Fitting an antibody to a winged helix-turn-helix protein

The target is a winged helix-turn-helix domain-containing protein from Faecalibacillus faecis.

Target sequence: MNDRLNDRLNDRLNDRLNDRLNDRLNSSMKGILEQLYIDPGYSVTELSKLLGISRTTVSNSIKKLKNQGIIERVGNNKKGYWKIKR

Starting antibody Fv, with its heavy (H:) and light (L:) chains each numbered sequentially: VH: QVQLQQSGPGLVKPSQTLSLTCGISGDSISSSLSAWNWLRQSPSRGLEWLGRTRYLGGVENDYAVSMKSRITINPDTSRNQFSLQLNSVTPEDTAVYYCARFGGSSYLPSTGDGHVWGRGTLVTVSS VL: QSVLTQPPSASGTPGQRVTISCSGSSSNLGRNIVNWYQQVPGKPPKLLIYYNDSRPSGVSDRFSGSKSGTSASLAISGLQSEDEADYYCEAFDFSILAFVFGGGTKLTVL

Computed backbone of the complex, before any changes:
Amino acid sequence: MNDRLNDRLNDRLNDRLNDRLNDRLNSSMKGILEQLYIDPGYSVTELSKLLGISRTTVSNSIKKLKNQGIIERVGNNKKGYWKIKR
Amino acid sequence: QVQLQQSGPGLVKPSQTLSLTCGISGDSISSSLSAWNWLRQSPSRGLEWLGRTRYLGGVENDYAVSMKSRITINPDTSRNQFSLQLNSVTPEDTAVYYCARFGGSSYLPSTGDGHVWGRGTLVTVSS
Amino acid sequence: QSVLTQPPSASGTPGQRVTISCSGSSSNLGRNIVNWYQQVPGKPPKLLIYYNDSRPSGVSDRFSGSKSGTSASLAISGLQSEDEADYYCEAFDFSILAFVFGGGTKLTVL
Repeated sequence: MNDRLNDRLNDRLNDRLNDRLNDRLNSSMKGILEQLYIDPGYSVTELSKLLGISRTTVSNSIKKLKNQGIIERVGNNKKGYWKIKR
Repeated sequence: QVQLQQSGPGLVKPSQTLSLTCGISGDSISSSLSAWNWLRQSPSRGLEWLGRTRYLGGVENDYAVSMKSRITINPDTSRNQFSLQLNSVTPEDTAVYYCARFGGSSYLPSTGDGHVWGRGTLVTVSS
Repeated sequence: QSVLTQPPSASGTPGQRVTISCSGSSSNLGRNIVNWYQQVPGKPPKLLIYYNDSRPSGVSDRFSGSKSGTSASLAISGLQSEDEADYYCEAFDFSILAFVFGGGTKLTVL
């Protein structure tokens, strides 16, 4: 019973998160995706604090994720969020 | 100021469906920066997160694995509210139920927009 | 059994410093921040600490938090009678994709 529920939860996560969490992403990019799953509205400053990495590293990692088509910005810089693409 | 108003019956018979509603003022249920949660608290299990609804390009619902077979959370944009339905209740579902806004990631931007909780609704499941 | 483990009770006298521990695992505290809540009887939980060690506006600087590895700690300095309440830690758990809470610590001010 619990295994079936876990399988369905993992399938939904696999559709969004696991497709984008692979061995080729560096640790900063993986951490950012995990935090954006919790809250897609995290700012660069918040992600820097959450992950213990510099704001520059966060910005560069977001740019890489965006350029690779893994995330997209929805809305503007102040009121938007980062959607994890499939 | 965001405020949450809970409503629903406080007594439910075993095997029936528990239904609660949480009204929102001061924010929109379709705000992409907010997550709209249901939680409960009982002496035997303490605080439990039950699930949430969010608008992320569409309605996105997440449910605790232990509840997923029995729970539904529905947003209602026309009334600016969201509901909890928990099917097939037993006395073990007796608890104080809370709705809560877990706003923006930063919780709390200085004042007002962080975590906001409803006052709680005691629901007793008894025959 | 709560996913996060807290002592069920703690106590101190006015002016004393008290700490409350929270123990988890690599799937929660080992990867994520801890939040802390204070709950007085008859009221909903109130956010006390977020992001491991940050205080919301209006929370006294007598409250502080820390996290290391899979453990977290809430410290209350200059203990006062109004600090008598239940305290809960909370984190997101990636193994079950849910927010999880500690079992709570009842703080008594002697």

Every structure here is a computed model, and every binding outcome is a prediction rather than a measurement.

1. Does L:R31D favour binding or disfavour it? The prediction is that it disfavours it. In the starting design, L:Arg31 reaches from CDR-L1 to form a salt bridge with Glu34 on a target helix. With aspartate there, the antibody has no reliably modelled position on the target, so there are no new contacts to read. A likely cause is the loss of the positive charge that paired with the glutamate, perhaps made worse by facing one acid with another. The starting design remains the current lead.

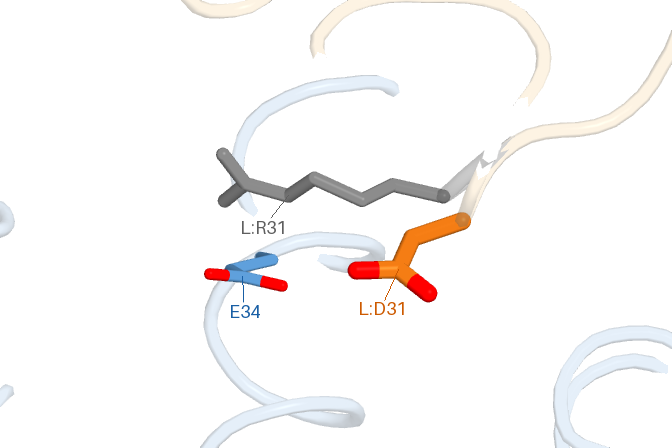
The L:R31D variant laid onto the earlier design's pose near target Glu34, with the old side chain in gray, the new one in orange and the target in blue. These views use one predicted model apiece and draw its polar contacts as dashes; the discussion ignores those that don't recur across predictions.

2. What is the predicted effect of H:S105D on binding? Decline. H:Ser105, in CDR-H3, rests against target Tyr42 and hydrogen bonds through its backbone to target Asp39. The variant cannot be placed with any certainty. Aspartate could in principle make the same backbone bond, so the trouble may be its larger, negative side chain arriving beside a target loop that already carries an acid. The serine stays.

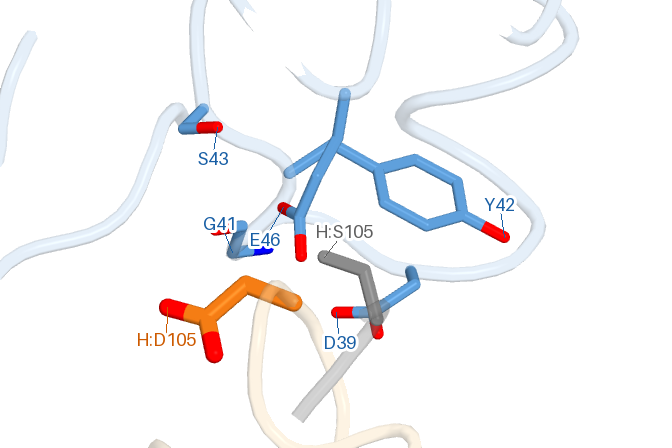
The H:S105D variant laid onto the earlier design's pose, with target Asp39, Tyr42 and Glu46.

3. Is H:S32H + L:N32Q an improvement over the current lead? No, it is predicted to be on par. In CDR-H1, H:His32 keeps the serine's contact with target Tyr81 and adds a hydrogen bond to the backbone of target Lys79. In CDR-L1, L:Gln32 preserves the asparagine's hydrogen bond to target Gln35, and its longer side chain also meets target Ile38. However, the antibody shifts, and L:Phe92 loses its packing against target Tyr37. The gains and the loss may simply cancel. Neither swap is kept.

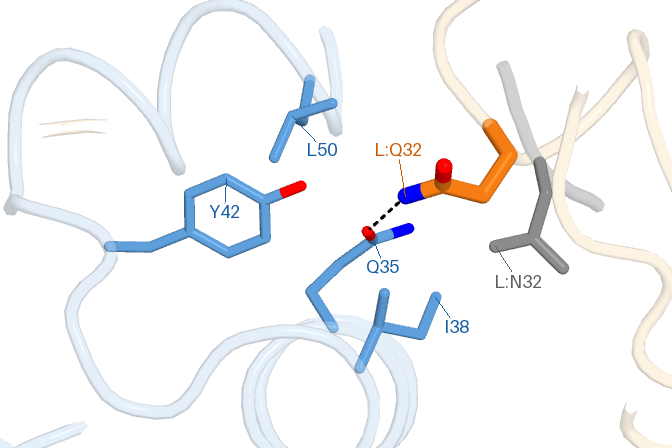
The L:N32Q swap with target Gln35, Ile38, Tyr42 and Leu50.

4. Should we worry that H:Y107K might wreck binding? No, it is expected to enhance it. H:Tyr107, in CDR-H3, only grazes target Asp39 and Tyr42. After the swap the antibody settles differently, and the lysine brushes target Ser43, Glu46 and Lys78 just as lightly. A flexible, positive side chain is quite a change from an aromatic ring, but these faint contacts do not explain the gain. This design becomes the current lead.

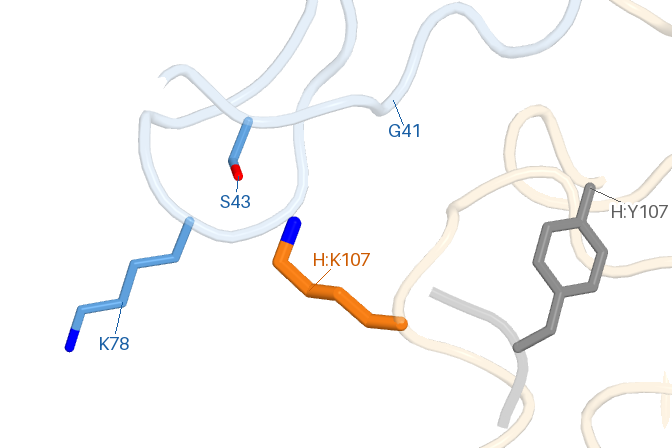
The H:Y107K swap with target Gly41, Ser43 and Lys78, the old binder laid onto the new pose.

5. How does H:G57M + L:R31L rate: helps, hurts or neutral? It hurts predicted binding badly. In the current lead, H:Gly57 of CDR-H2 sits at the edge of contact with Tyr81 and Lys83 on a target strand, while L:Arg31 holds its salt bridge to target Glu34. The variant yields no trustworthy arrangement of the complex. Leucine cannot replace the arginine's charge, and methionine may be too bulky for a spot occupied by glycine. Either or both could be responsible, and both are dropped.

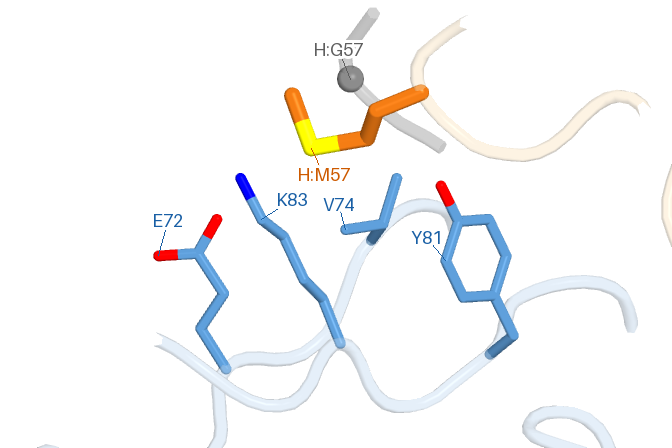
The H:G57M swap with target Glu72, Val74, Tyr81 and Lys83.

6. Which verdict describes the modelled binding consequence of H:L33S + H:S106E? Decline. H:Leu33, in CDR-H1, has a glancing contact with target Lys79, and the serine replacing it finds no consistent partner. In CDR-H3, H:Ser106 hydrogen bonds to target Glu46, whereas the new glutamate lies against target Lys79. The antibody moves, bringing H:Val65 onto target Leu9. Glutamate cannot stand in for serine as a hydrogen bond donor, which might matter, but this design does not separate that from the loss of the leucine. The current lead is unchanged.

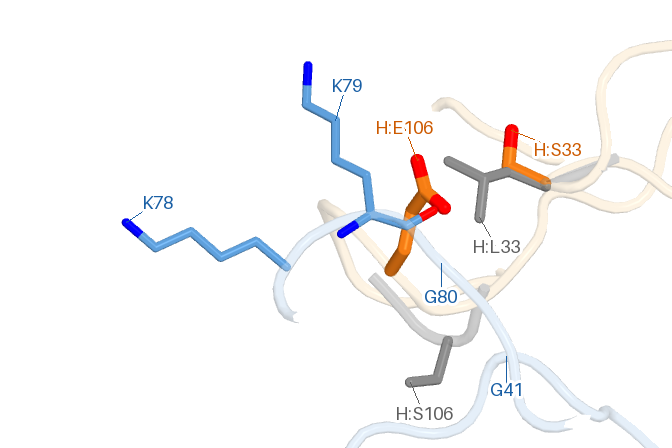
The H:L33S + H:S106E swaps with target Gly41, Lys78, Lys79 and Gly80, the old binder laid onto the new pose.

7. Does H:L33G on its own favour binding or disfavour it? It disfavours it, according to the prediction. Glycine gives up the leucine's light touch on target Lys79, makes no lasting contact of its own, and the pose changes. So small a contact hardly accounts for the result. The leucine may help shape CDR-H1, an idea that also fits the decline in design 6, where serine took its place. H:Leu33 stays.

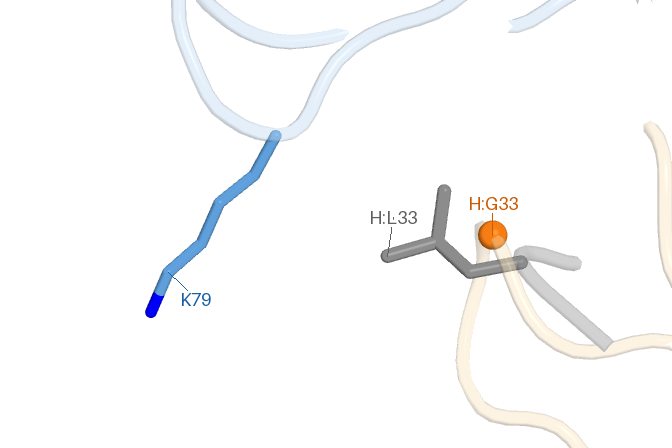
The H:L33G swap with target Lys79.

8. Is L:L97M an improvement over the current lead? Yes, it is a predicted improvement. L:Leu97, in CDR-L3, leans on target Arg12. Methionine instead lies against Arg8, Leu9 and Asn10 in the target's N-terminal region and also reaches target Tyr37. As the complex adjusts, the framework residue H:Asp62 comes against that tyrosine too. Methionine is still hydrophobic but is longer and unbranched, which plausibly lets it span these separate parts of the target. The current lead now carries H:Y107K + L:L97M.

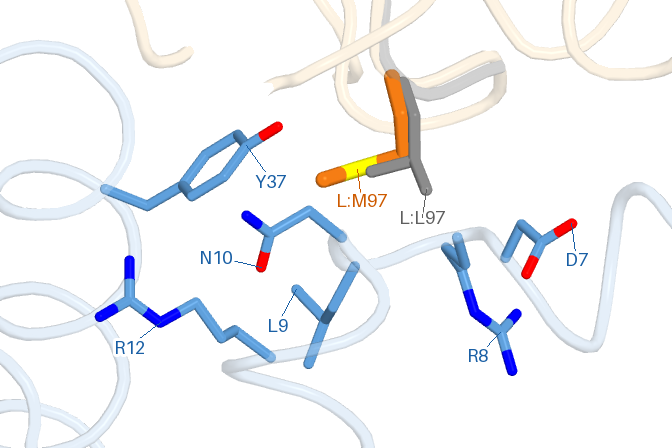
The L:L97M swap with target Arg8, Leu9, Asn10, Arg12 and Tyr37.

9. Is there reason to fear that H:S106G will spoil binding? No, it seems to leave predicted binding alone. In the current lead, H:Ser106 no longer makes the hydrogen bond it had earlier and only skims target Asp39, Gly41, Tyr42 and Glu46. Glycine, in a shifted pose, keeps just a faint contact with target Gly41. The serine side chain therefore appears to contribute little in this setting. With nothing gained, the swap is left behind.

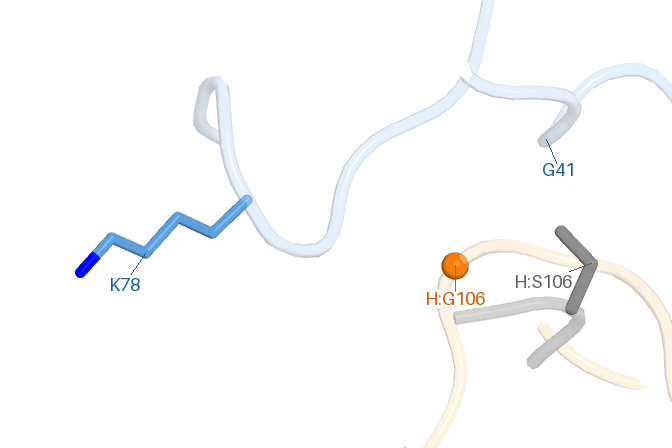
The H:S106G swap with target Gly41 and Lys78, the old binder laid onto the new pose.

10. Does H:L56M + H:G57D help, hurt or make no difference? It is predicted to hurt. Both swaps are in CDR-H2, where H:Met56 covers target Pro40 and Tyr81 as the leucine does. H:Gly57 has a backbone hydrogen bond to target Tyr81 in the current lead, and aspartate trades it for packing and a salt bridge with target Lys83. The accompanying shift also brings H:Leu33 against target Tyr81. The glycine's backbone bond may be worth more than these additions, although the methionine could share the blame. Neither swap goes forward.

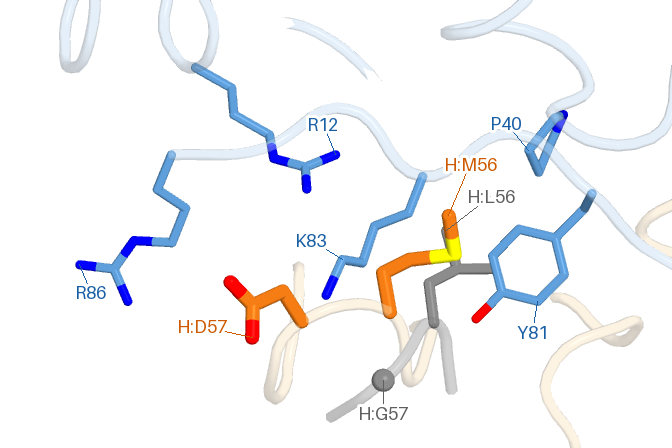
The H:L56M + H:G57D swaps with target Pro40, Tyr81 and Lys83.

11. What effect is H:S110G expected to have on binding? None. Neither serine nor glycine at this CDR-H3 position stays in contact with the target. The pose does move, so that H:Leu33 meets target Tyr81 and H:Ser105 regains its backbone hydrogen bond to target Asp39. Even so, the design comes out about level, a reminder that extra contacts in a model need not mean better predicted binding. The current lead stands.

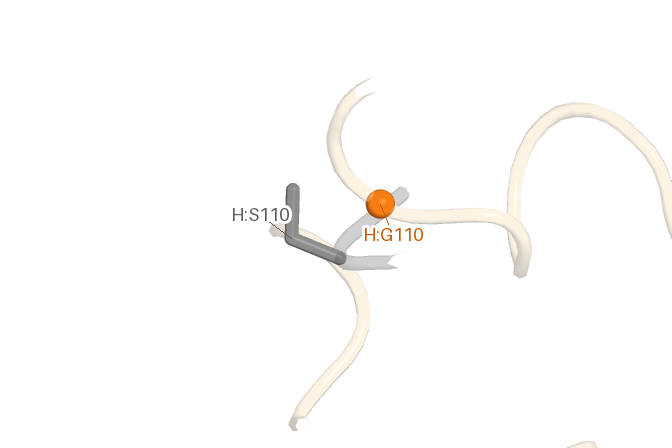
The H:S110G swap, with no target residue near enough to be drawn.

12. Does H:K107Y, which restores the original tyrosine, favour binding or disfavour it? It is computed to disfavour it. H:Lys107 now rests on target Lys78 and sits close to the like charge of target Arg73. In the altered pose, tyrosine lies along target Lys79 and hydrogen bonds to its backbone. That looks like the more comfortable arrangement, so again the contacts do not explain the result. The preference does agree with design 4, and the lysine is retained.

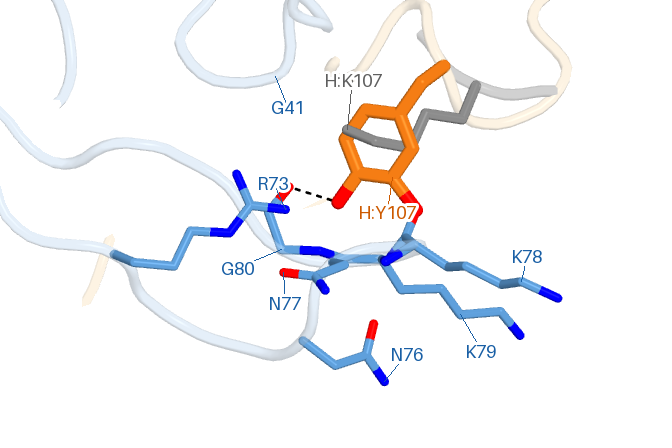
The H:K107Y swap with target Arg73, Lys78 and Lys79.

13. Does H:R52K + L:N32S improve on the current lead? No, the prediction is a step backward. H:Arg52, in CDR-H2, hydrogen bonds to the backbone of target Tyr37 and Ile38 at the end of a helix, and L:Asn32 hydrogen bonds to target Gln35. Neither replacement keeps hold of the target. As the antibody shifts, H:Asp62 also loses its packing with target Tyr37, and L:Phe99 comes off target Ile38. Both swaps look conservative, but lysine lacks arginine's broad array of hydrogen bond donors, and serine has less reach than asparagine. Their separate costs are unknown, and both are discarded.

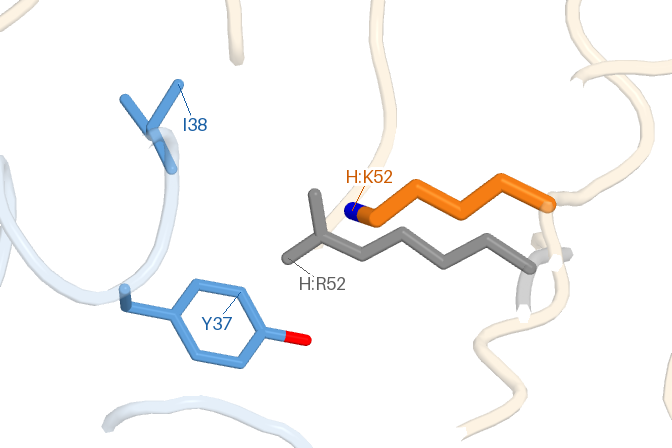
The H:R52K swap with target Tyr37 and Ile38.

14. Should we be concerned that H:G104T + L:I33F might ruin binding? No, it is predicted to enhance it greatly. In CDR-H3, H:Gly104 has no regular partner, while threonine sits against target Asp39. In CDR-L1, L:Ile33 only just reaches target Tyr42 and Leu50, while phenylalanine packs against both, along with target Glu46 and Lys49. The broad ring probably suits a surface made of a tyrosine, a leucine and the carbon stems of charged side chains. In the new pose, H:Ser105 also gains a backbone hydrogen bond to target Asp39 and a hydrogen bond to target Glu46. The credit belongs to the pair, since neither is tested alone, and both join the current lead.

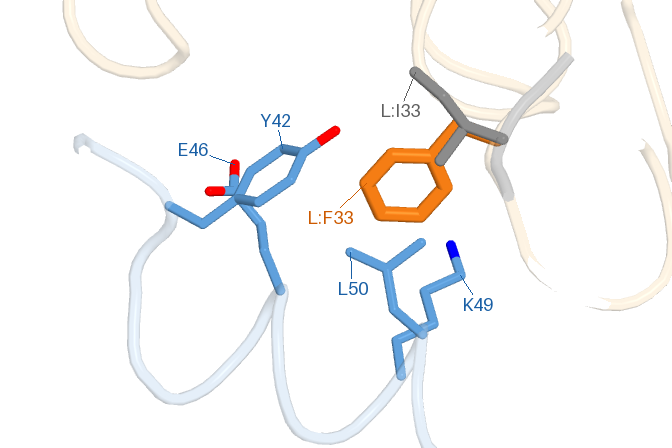
The L:I33F swap with target Tyr42, Glu46, Lys49 and Leu50.

15. Is H:L108T helpful, harmful or neutral? It is predicted to be very harmful. Neither leucine nor threonine at this CDR-H3 position has a stable contact with the target, yet the antibody moves and L:Asn32 loses its hydrogen bond to target Gln35. Direct contacts cannot account for so large a drop. One possibility is that the leucine supports the shape of its loop in a way that the smaller, more polar threonine cannot. The swap is rejected.

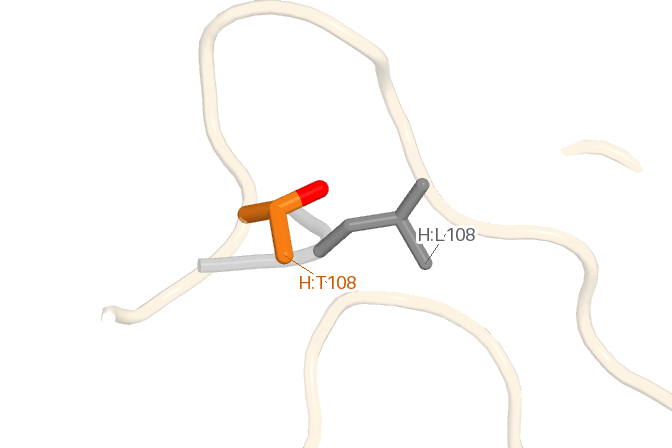
The H:L108T swap, with no target residue close enough to show.

The best design overall is design 14, which carries H:G104T + H:Y107K + L:I33F + L:L97M. It is predicted to bind far better than the starting antibody, and its interface is modelled with confidence.

Final sequence: VH: QVQLQQSGPGLVKPSQTLSLTCGISGDSISSSLSAWNWLRQSPSRGLEWLGRTRYLGGVENDYAVSMKSRITINPDTSRNQFSLQLNSVTPEDTAVYYCARFGTSSKLPSTGDGHVWGRGTLVTVSS VL: QSVLTQPPSASGTPGQRVTISCSGSSSNLGRNFVNWYQQVPGKPPKLLIYYNDSRPSGVSDRFSGSKSGTSASLAISGLQSEDEADYYCEAFDFSIMAFVFGGGTKLTVL

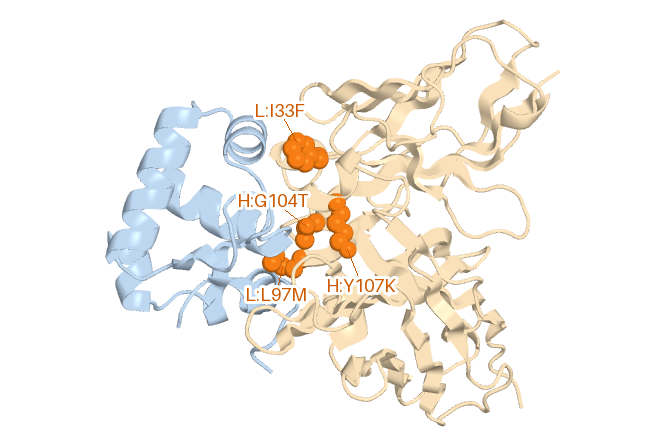
The whole final complex, with the target in pale blue, the antibody in pale orange and the side chains that differ from the start as orange spheres.

So what does this target want from a binder? On the helix bearing target Glu34 to Ile38, the predictions favour aromatic packing surrounded by specific polar partners. L:Phe92, L:Phe94 and L:Phe99 gather around target Ile38, while L:Arg31 supplies a positive charge for target Glu34 and L:Asn32 an amide for target Gln35. H:Arg52 and H:Arg54 hydrogen bond to the backbone at the helix's end. Nearby, the flexible, hydrophobic L:Met97 spans target Leu9 and Tyr37, and the acidic H:Glu60 and H:Asp62 pair with target Arg16 and Arg12 respectively.

From target Asp39 to Leu50, the favoured combination is small hydroxyl-bearing residues, H:Thr104 and H:Ser105, alongside the rings of L:Phe33 and L:Tyr51, with L:Asp53 pairing with target Lys49. Target Tyr81 is met by H:Ser32, the hydrophobic H:Leu56 and the backbone of H:Gly57.

The predictions argue against removing the positive charge of L:Arg31 or replacing H:Ser105 with aspartate. On the weaker evidence of paired swaps, they also discourage enlarging H:Gly57 or shortening H:Arg52 and L:Asn32. Finally, they favour keeping H:Leu33, H:Lys107 and especially H:Leu108, whose value is not apparent from their contacts with the target.